# Antibody variants against a histidine kinase

The target is a histidine kinase, possibly a single domain of it: MNTNKKNIDLSVICDDHWDVVFDHLRLGFWELSIATGILRSTRSFKENFGYPPDGVLNYESVLGLILPEDLDHVQDEIELTVTREKNSYDVLYRIRRPDGKIRWIKADGILSQQDGESLKLIGTTLDVTDLKPS

The starting antibody Fv, numbered sequentially along its heavy (H:) and light (L:) chains: VH: QVQLVQSGAEVKKPGASVKVSCKGSGYNVKLYFIHWVRQAPGQRLEWIGEIRVYDGVTKYNQKFKGRVTLTVDISASTAYMELSSLRSEDTAVYYCARARELQPSDFDIWGQGTLVTVSS VL: DVVMTQSPLSLPVTPGEPASISCRSSQSLVTEDGETRVNWYLQKPGQSPQLLIYGVPYRASGVPDRFSGSGSGTDFTLKISRVEAEDVGVYYCMQGTYYPYTFGQGTKVEIK

Structure prediction before any mutation:
Amino acid sequence: MNTNKKNIDLSVICDDHWDVVFDHLRLGFWELSIATGILRSTRSFKENFGYPPDGVLNYESVLGLILPEDLDHVQDEIELTVTREKNSYDVLYRIRRPDGKIRWIKADGILSQQDGESLKLIGTTLDVTDLKPS
Amino acid sequence: QVQLVQSGAEVKKPGASVKVSCKGSGYNVKLYFIHWVRQAPGQRLEWIGEIRVYDGVTKYNQKFKGRVTLTVDISASTAYMELSSLRSEDTAVYYCARARELQPSDFDIWGQGTLVTVSS
Amino acid sequence: DVVMTQSPLSLPVTPGEPASISCRSSQSLVTEDGETRVNWYLQKPGQSPQLLIYGVPYRASGVPDRFSGSGSGTDFTLKISRVEAEDVGVYYCMQGTYYPYTFGQGTKVEIK
Repeated sequence: MNTNKKNIDLSVICDDHWDVVFDHLRLGFWELSIATGILRSTRSFKENFGYPPDGVLNYESVLGLILPEDLDHVQDEIELTVTREKNSYDVLYRIRRPDGKIRWIKADGILSQQDGESLKLIGTTLDVTDLKPS
Repeated sequence: QVQLVQSGAEVKKPGASVKVSCKGSGYNVKLYFIHWVRQAPGQRLEWIGEIRVYDGVTKYNQKFKGRVTLTVDISASTAYMELSSLRSEDTAVYYCARARELQPSDFDIWGQGTLVTVSS
Repeated sequence: DVVMTQSPLSLPVTPGEPASISCRSSQSLVTEDGETRVNWYLQKPGQSPQLLIYGVPYRASGVPDRFSGSGSGTDFTLKISRVEAEDVGVYYCMQGTYYPYTFGQGTKVEIK
């Protein structure tokens, strides 16, 4: 049926526990609709940015948390992926959380378009501050 | 260092056409829309249209439908606005401005403006 | 077209005092996702417009924190907490939710 799809089948390993593993790793997931600019995200994504896990964190709000020195680079990398000049979005940037703390965010993403759906950028975030990037 | 530089002032007669250029520098021009906005004496700012630089897709204010054409020359980092069948009420300063694709109405850098005077 | 109406159209100010500019749209500017695209621009004498505020409350890069935007639906406000001499010029609100994008009439702020 789906013999030509390049899907990773996590059910081979541990069918009902992947969300627990991702939450333990504090790995955030996100989806940005290119047509609408709507950002959807997981609880861990919001926590990485210092937001309540059930709070609202939209694209404009995320941009507002990024340090001014990093903002243009982050936006350029998103849009280079959207225009297909790059195959993937892969950035490291700093944020100021609402509590004032500075954190390092590693973000990764790819374009995705399923049949009958609009173009999206989908990906992950991780707070990597304790890994002390240079 | 990021700037948009427009072509110089023009004086035209009614019925003629004008083509205004807008050259971008100091940034990756392909990541942006170029918008055109005009300001007639004593009037508010008026949006004319937009062009997405990387593929040339346009949207126009219907007020100008049939008279305005937006184009881009990517290799020259230059956008153009051509307005035809000029009338005296087209006398205005014409601005270009850029906006990011995912923030398409946020005109963060503007050109210096080009005065177009239409008089008989 | 969405009509944007500014008030006041002329605003003489004393340096150090607050200023407030109102902008009202002819229809709600809230999109399905809850975003509202209302921007404020300043055109200083002899200059091109410059972006101050975007998406209602967000300050553009380099804009001092004495500028703040607020509002929702049809009513929007730009506030300057303490006016400085360099803040003189004409302030425009703009909506970017519906084509064509439309501007207010402008509010001329000047030192009295």

All structures and binding effects described here are computed predictions, and none has been measured.

## CDR-H3 and the light-chain loops

What follows from arginine in place of H:Pro104, which has no steady target contact, together with tyrosine in place of L:Asp33, which rests against the target's Ile38?

Prediction: The modelled interaction gets stronger, and this variant becomes the incumbent, the design on which further substitutions are made. H:Arg104 hydrogen-bonds to the backbone of Ile34 (unprefixed residues are the target's), while L:Tyr33 stays against Ile38. H:Leu102 gains contact with Leu32, and H:Asp106 no longer sits near the like-charged Glu60. Either substitution could be responsible.

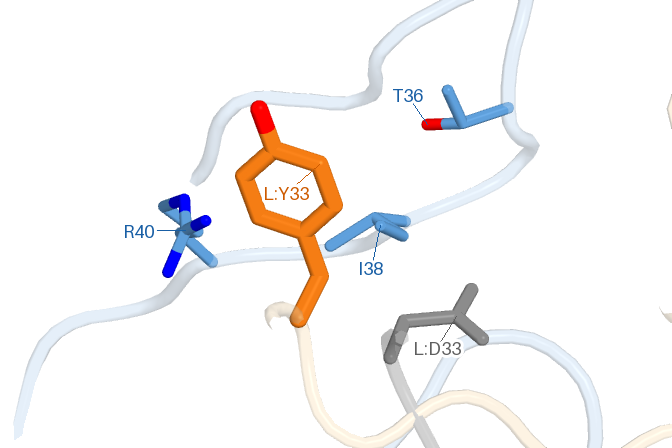
Tyrosine (orange) in place of L:Asp33 (gray), with the target's Thr36, Ile38 and Arg40 in blue. Dashes in these pictures mark polar contacts in a single prediction; some don't hold up in repeat predictions, and the text doesn't count them.

L:Tyr58 hydrogen-bonds to Asn58 and Ser61 and lies against Glu60 and Ser61. What does lysine in its place do?

Prediction: Predicted affinity falls sharply, and the incumbent stays. No reliable binding arrangement emerges. A flexible lysine probably cannot replace the ring's broad surface and hydroxyl group, even with an acid nearby.

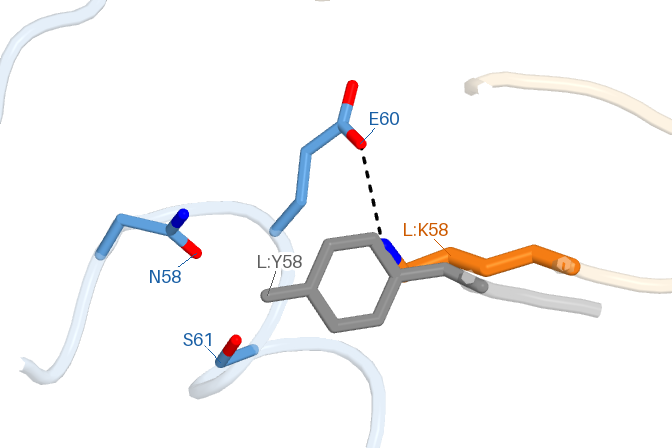
Lysine in place of L:Tyr58, with Asn58, Glu60 and Ser61.

H:Arg100 forms salt bridges with Asp72, Asp76 and Glu79 and leans on Gln75 and Glu79, while H:Leu102 nestles against Leu32, Ile34 and Tyr59. What about proline in place of H:Arg100 with glycine in place of H:Leu102?

Prediction: The pair is predicted to impair binding severely and is dropped. The antibody cannot be placed with confidence. Losing either the charge pairing or the hydrophobic packing could account for this.

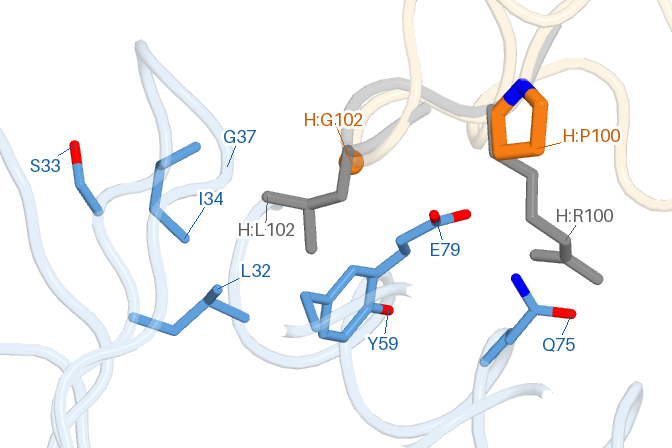
Proline in place of H:Arg100 and glycine in place of H:Leu102, overlaid on the incumbent's pose, with Leu32, Ile34, Tyr59, Gln75 and Glu79.

H:Asp106 has no persistent contact with the target. How does asparagine in its place fare?

Prediction: It is expected to enhance affinity and joins the incumbent. The contacts do not explain why: H:Asn106 also lacks a steady partner, and L:Tyr58 loses its hydrogen bond to Ser61. Shedding a negative charge near an acidic surface may help.

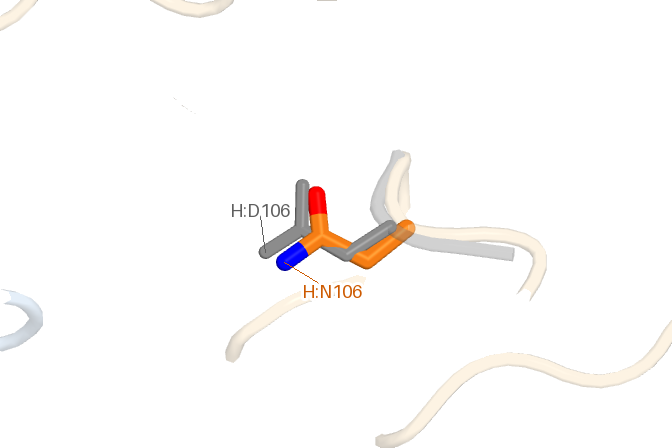
Asparagine in place of H:Asp106, with no target residue close enough to draw.

What happens with proline in place of H:Arg100, the partner of Asp72, Asp76 and Glu79, plus aspartate in place of L:Tyr33, which touches Ile38?

Prediction: The modelled interaction gets much weaker, so neither is kept. No dependable pose is found. Because the starting design has a modelled interface with L:Asp33, the proline is the likelier cause, though this variant does not isolate it.

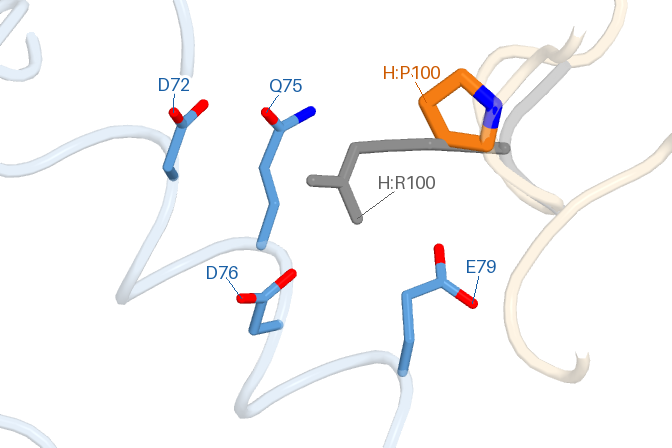
Proline in place of H:Arg100, with Asp72, Gln75, Asp76 and Glu79.

L:Glu35 touches Ile38 and lies near the like-charged Glu60. What is the effect of aspartate in its place?

Prediction: Predicted affinity is about unchanged, and the incumbent keeps glutamate. L:Asp35 hydrogen-bonds to Asn58, and H:Gln103 gains contact and a hydrogen bond with Glu60. These gains may merely offset the shorter side chain's lost contact with Ile38.

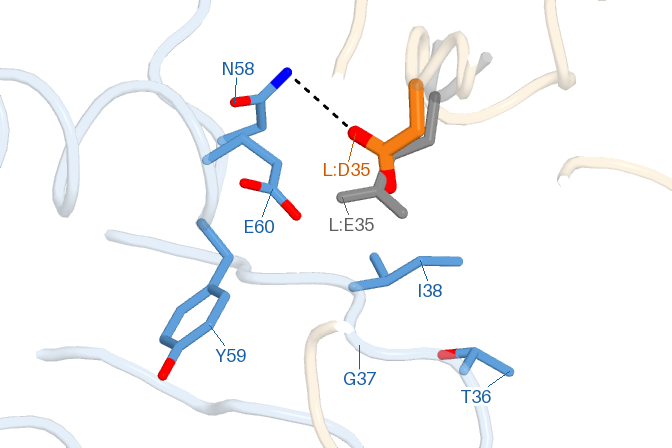
Aspartate in place of L:Glu35, with Ile38, Asn58 and Glu60.

H:Glu101 only grazes Ile34, Glu79 and Val82. What does leucine in its place do?

Prediction: This substitution is predicted to strengthen binding and is carried forward. H:Leu101 and H:Leu102 now both lie against Glu79, H:Gln103 reaches Leu63, and L:Tyr33 reaches Arg40. Replacing an acid beside Glu79 with a nonpolar side chain plausibly removes repulsion and lets the loop settle closer.

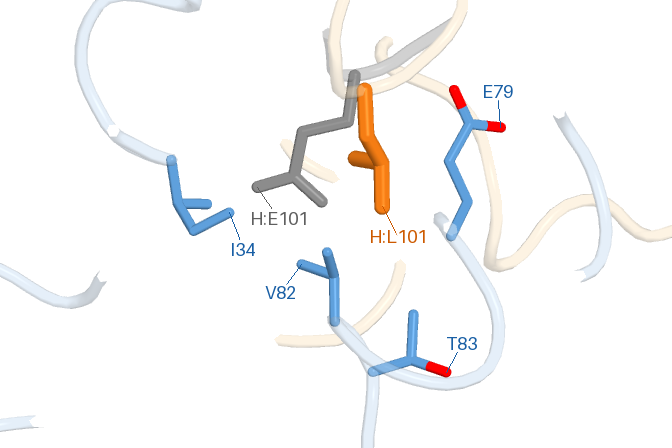
Leucine in place of H:Glu101, with Ile34, Glu79, Val82 and Thr83.

## CDR-L1 and CDR-H1

L:Tyr33 now contacts Ile38 and Arg40. How does isoleucine in its place compare?

Prediction: The modelled interaction is about as strong as before, and tyrosine stays. L:Ile33 retains Ile38 but not Arg40, suggesting that the Arg40 contact contributes little.

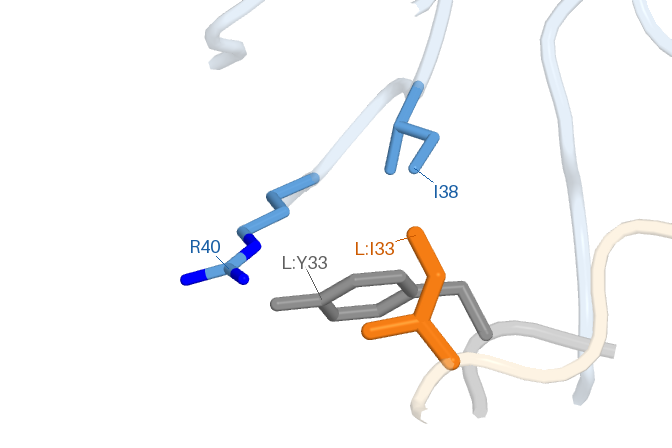
Isoleucine in place of L:Tyr33, with Ile38 and Arg40.

H:Asn28 just brushes Leu80 and Glu85, and H:Lys30 forms a salt bridge with Glu85. What comes of isoleucine in place of H:Asn28 with arginine in place of H:Lys30?

Prediction: Predicted affinity holds roughly level, and the incumbent stands. H:Ile28 meets Asp76, and H:Arg30 lies along Glu85, preserving the salt bridge. Meanwhile H:Leu102 loses Leu32, H:Gln103 loses Leu63, and H:Arg104 loses the hydrogen bond it makes to the Ala35 backbone in the incumbent. Gains and losses may cancel.

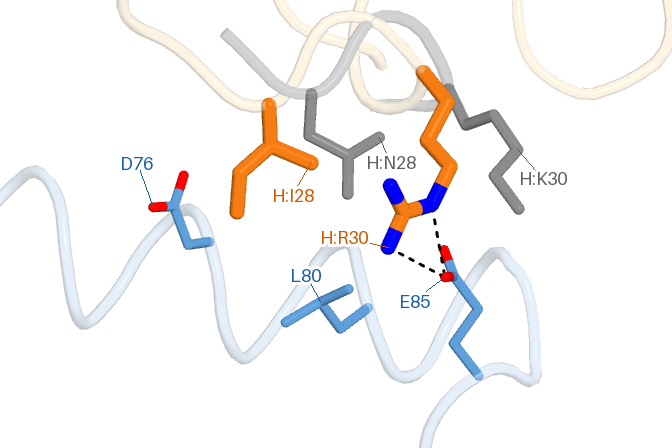
Isoleucine in place of H:Asn28 and arginine in place of H:Lys30, with Asp76, Leu80 and Glu85.

## CDR-H3 at the acidic helix

H:Arg100 still pairs with Asp72, Asp76 and Glu79. What does proline in its place do alone?

Prediction: It is expected to reduce affinity greatly and is set aside. The complex has no trustworthy pose, so this substitution suffices to disrupt the modelled interface. Proline offers the helix's acids no positive charge and may also distort the loop.

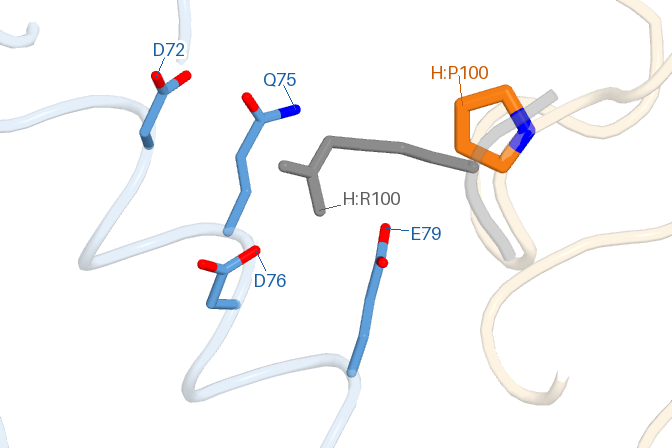
Proline in place of H:Arg100, shown beside Asp72, Gln75, Asp76 and Glu79.

And what of tyrosine in place of H:Arg100, at those same acids?

Prediction: Predicted affinity falls steeply, and arginine remains. Again the binding arrangement is uncertain. Tyrosine is bulky and lacks proline's backbone constraint, so the missing charge is the likeliest shared explanation.

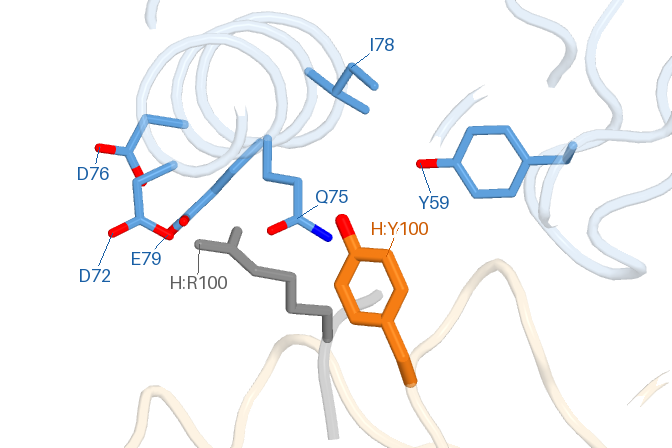
Tyrosine in place of H:Arg100, with Tyr59, Asp72, Asp76 and Glu79.

H:Leu101 rests against Glu79. How does lysine in its place fare?

Prediction: It is predicted to weaken binding greatly, so leucine is retained. H:Lys101 touches Val82 instead of pairing with Glu79, and both H:Arg100 and H:Leu102 lose their contacts with that acid, including the salt bridge. A positive charge next to H:Arg100 may unsettle the loop. With glutamate also ranking below leucine, this position seems to prefer a nonpolar side chain.

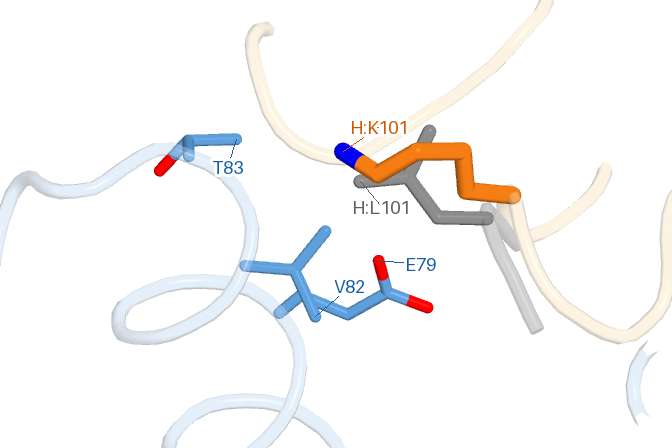
Lysine in place of H:Leu101, with Glu79, Val82 and Thr83.

## The middle of CDR-H3

H:Gln103 touches Tyr59 and Leu63 and hydrogen-bonds to Gln75. What happens with leucine in its place?

Prediction: Little change in affinity is expected, and the incumbent is kept. H:Leu103 contacts Tyr59, Glu60 and Leu63. The H:Leu101 backbone hydrogen-bonds to Glu79 and L:Arg37 forms a salt bridge with Glu60, while L:Tyr33 loses Arg40. The new contacts may compensate for the missing bond to Gln75.

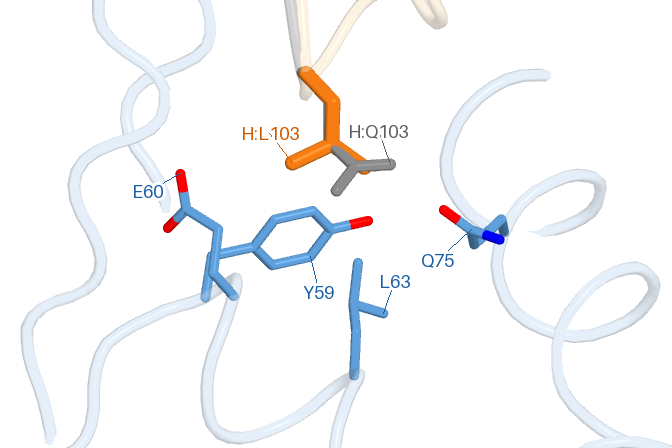
Leucine in place of H:Gln103, with Tyr59, Glu60, Leu63 and Gln75.

What results from arginine in place of H:Leu101, which touches Glu79, with tyrosine in place of H:Gln103, which contacts Tyr59, Leu63 and Gln75?

Prediction: The modelled interaction gets far weaker, and neither is adopted. H:Arg101 forms a salt bridge with Glu79 and touches Val82, while H:Tyr103 lies against Tyr59 and Glu60, hydrogen-bonding to the latter. The antibody shifts, bringing L:Tyr33 and L:Glu35 against Thr36, and H:Arg100 and H:Leu102 lose Glu79. The resemblance to the lysine variant implicates H:Arg101, though the tyrosine may contribute.

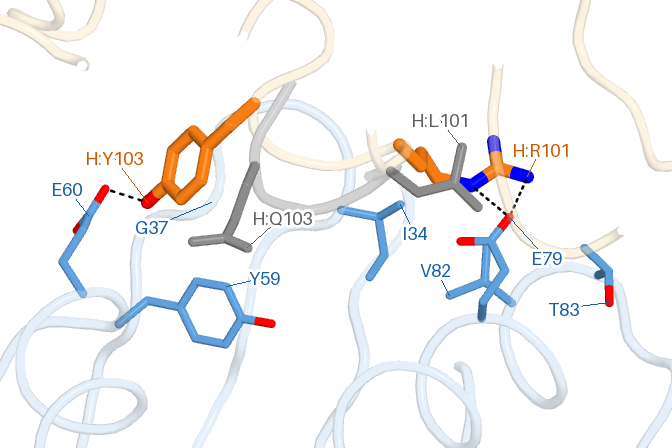
Arginine in place of H:Leu101 and tyrosine in place of H:Gln103, with Tyr59, Glu60, Glu79 and Val82.

H:Arg104 hydrogen-bonds to the backbone of Ala35. What does glutamine in its place do?

Prediction: Predicted affinity scarcely moves, and arginine stays. H:Gln104 makes only glancing contact with Ala35, so neither the hydrogen bond nor the charge appears essential.

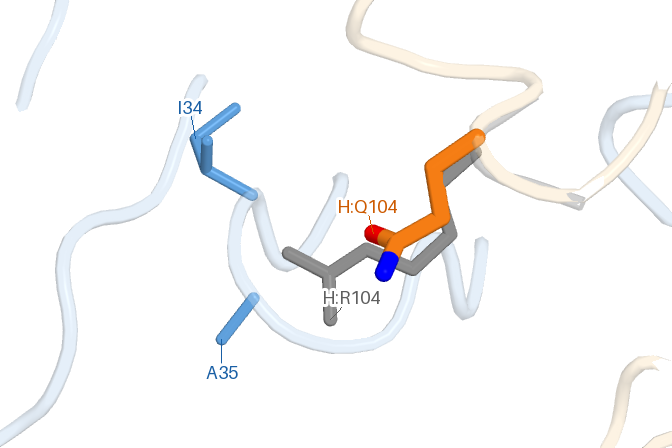
Glutamine in place of H:Arg104, with Ile34 and Ala35.

## The whole interface

The best design carries leucine in place of H:Glu101, arginine in place of H:Pro104, asparagine in place of H:Asp106 and tyrosine in place of L:Asp33. Its interface is modelled with confidence, and it is predicted to bind far more strongly than the start.

Its sequence: VH: QVQLVQSGAEVKKPGASVKVSCKGSGYNVKLYFIHWVRQAPGQRLEWIGEIRVYDGVTKYNQKFKGRVTLTVDISASTAYMELSSLRSEDTAVYYCARARLLQRSNFDIWGQGTLVTVSS VL: DVVMTQSPLSLPVTPGEPASISCRSSQSLVTEYGETRVNWYLQKPGQSPQLLIYGVPYRASGVPDRFSGSGSGTDFTLKISRVEAEDVGVYYCMQGTYYPYTFGQGTKVEIK

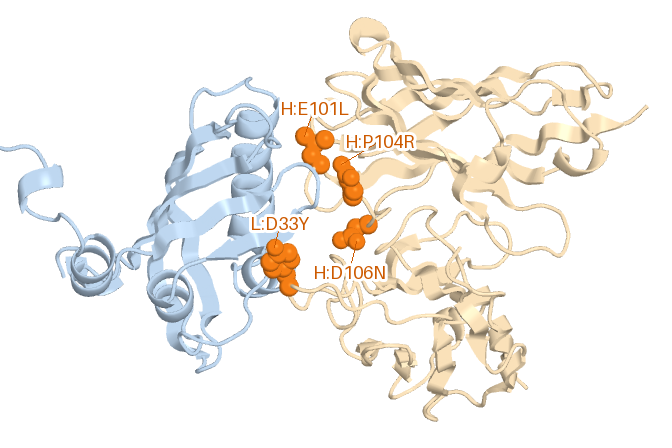
The final complex, with the target pale blue, the antibody pale orange and side chains that differ from the start as orange spheres.

The predictions most clearly favor H:Arg100 facing Asp72, Asp76 and Glu79, nonpolar H:Leu101 beside it, and aromatic L:Tyr58 against Glu60 and Ser61. H:Leu102 covers a hydrophobic patch of Leu32, Ile34, Tyr59 and Ile78, although its contribution is never isolated. H:Lys30 pairs with Glu85, and the untested H:Leu31 and H:Tyr54 lie along the acidic helix.

There is more latitude elsewhere: isoleucine can stand in for L:Tyr33, aspartate for L:Glu35, leucine for H:Gln103 and glutamine for H:Arg104.

The predictions also favor removing acids from CDR-H3, as with H:Asn106, but not adding positive charge indiscriminately. They argue against giving up H:Arg100, putting either charge in place of H:Leu101, or putting lysine in place of L:Tyr58.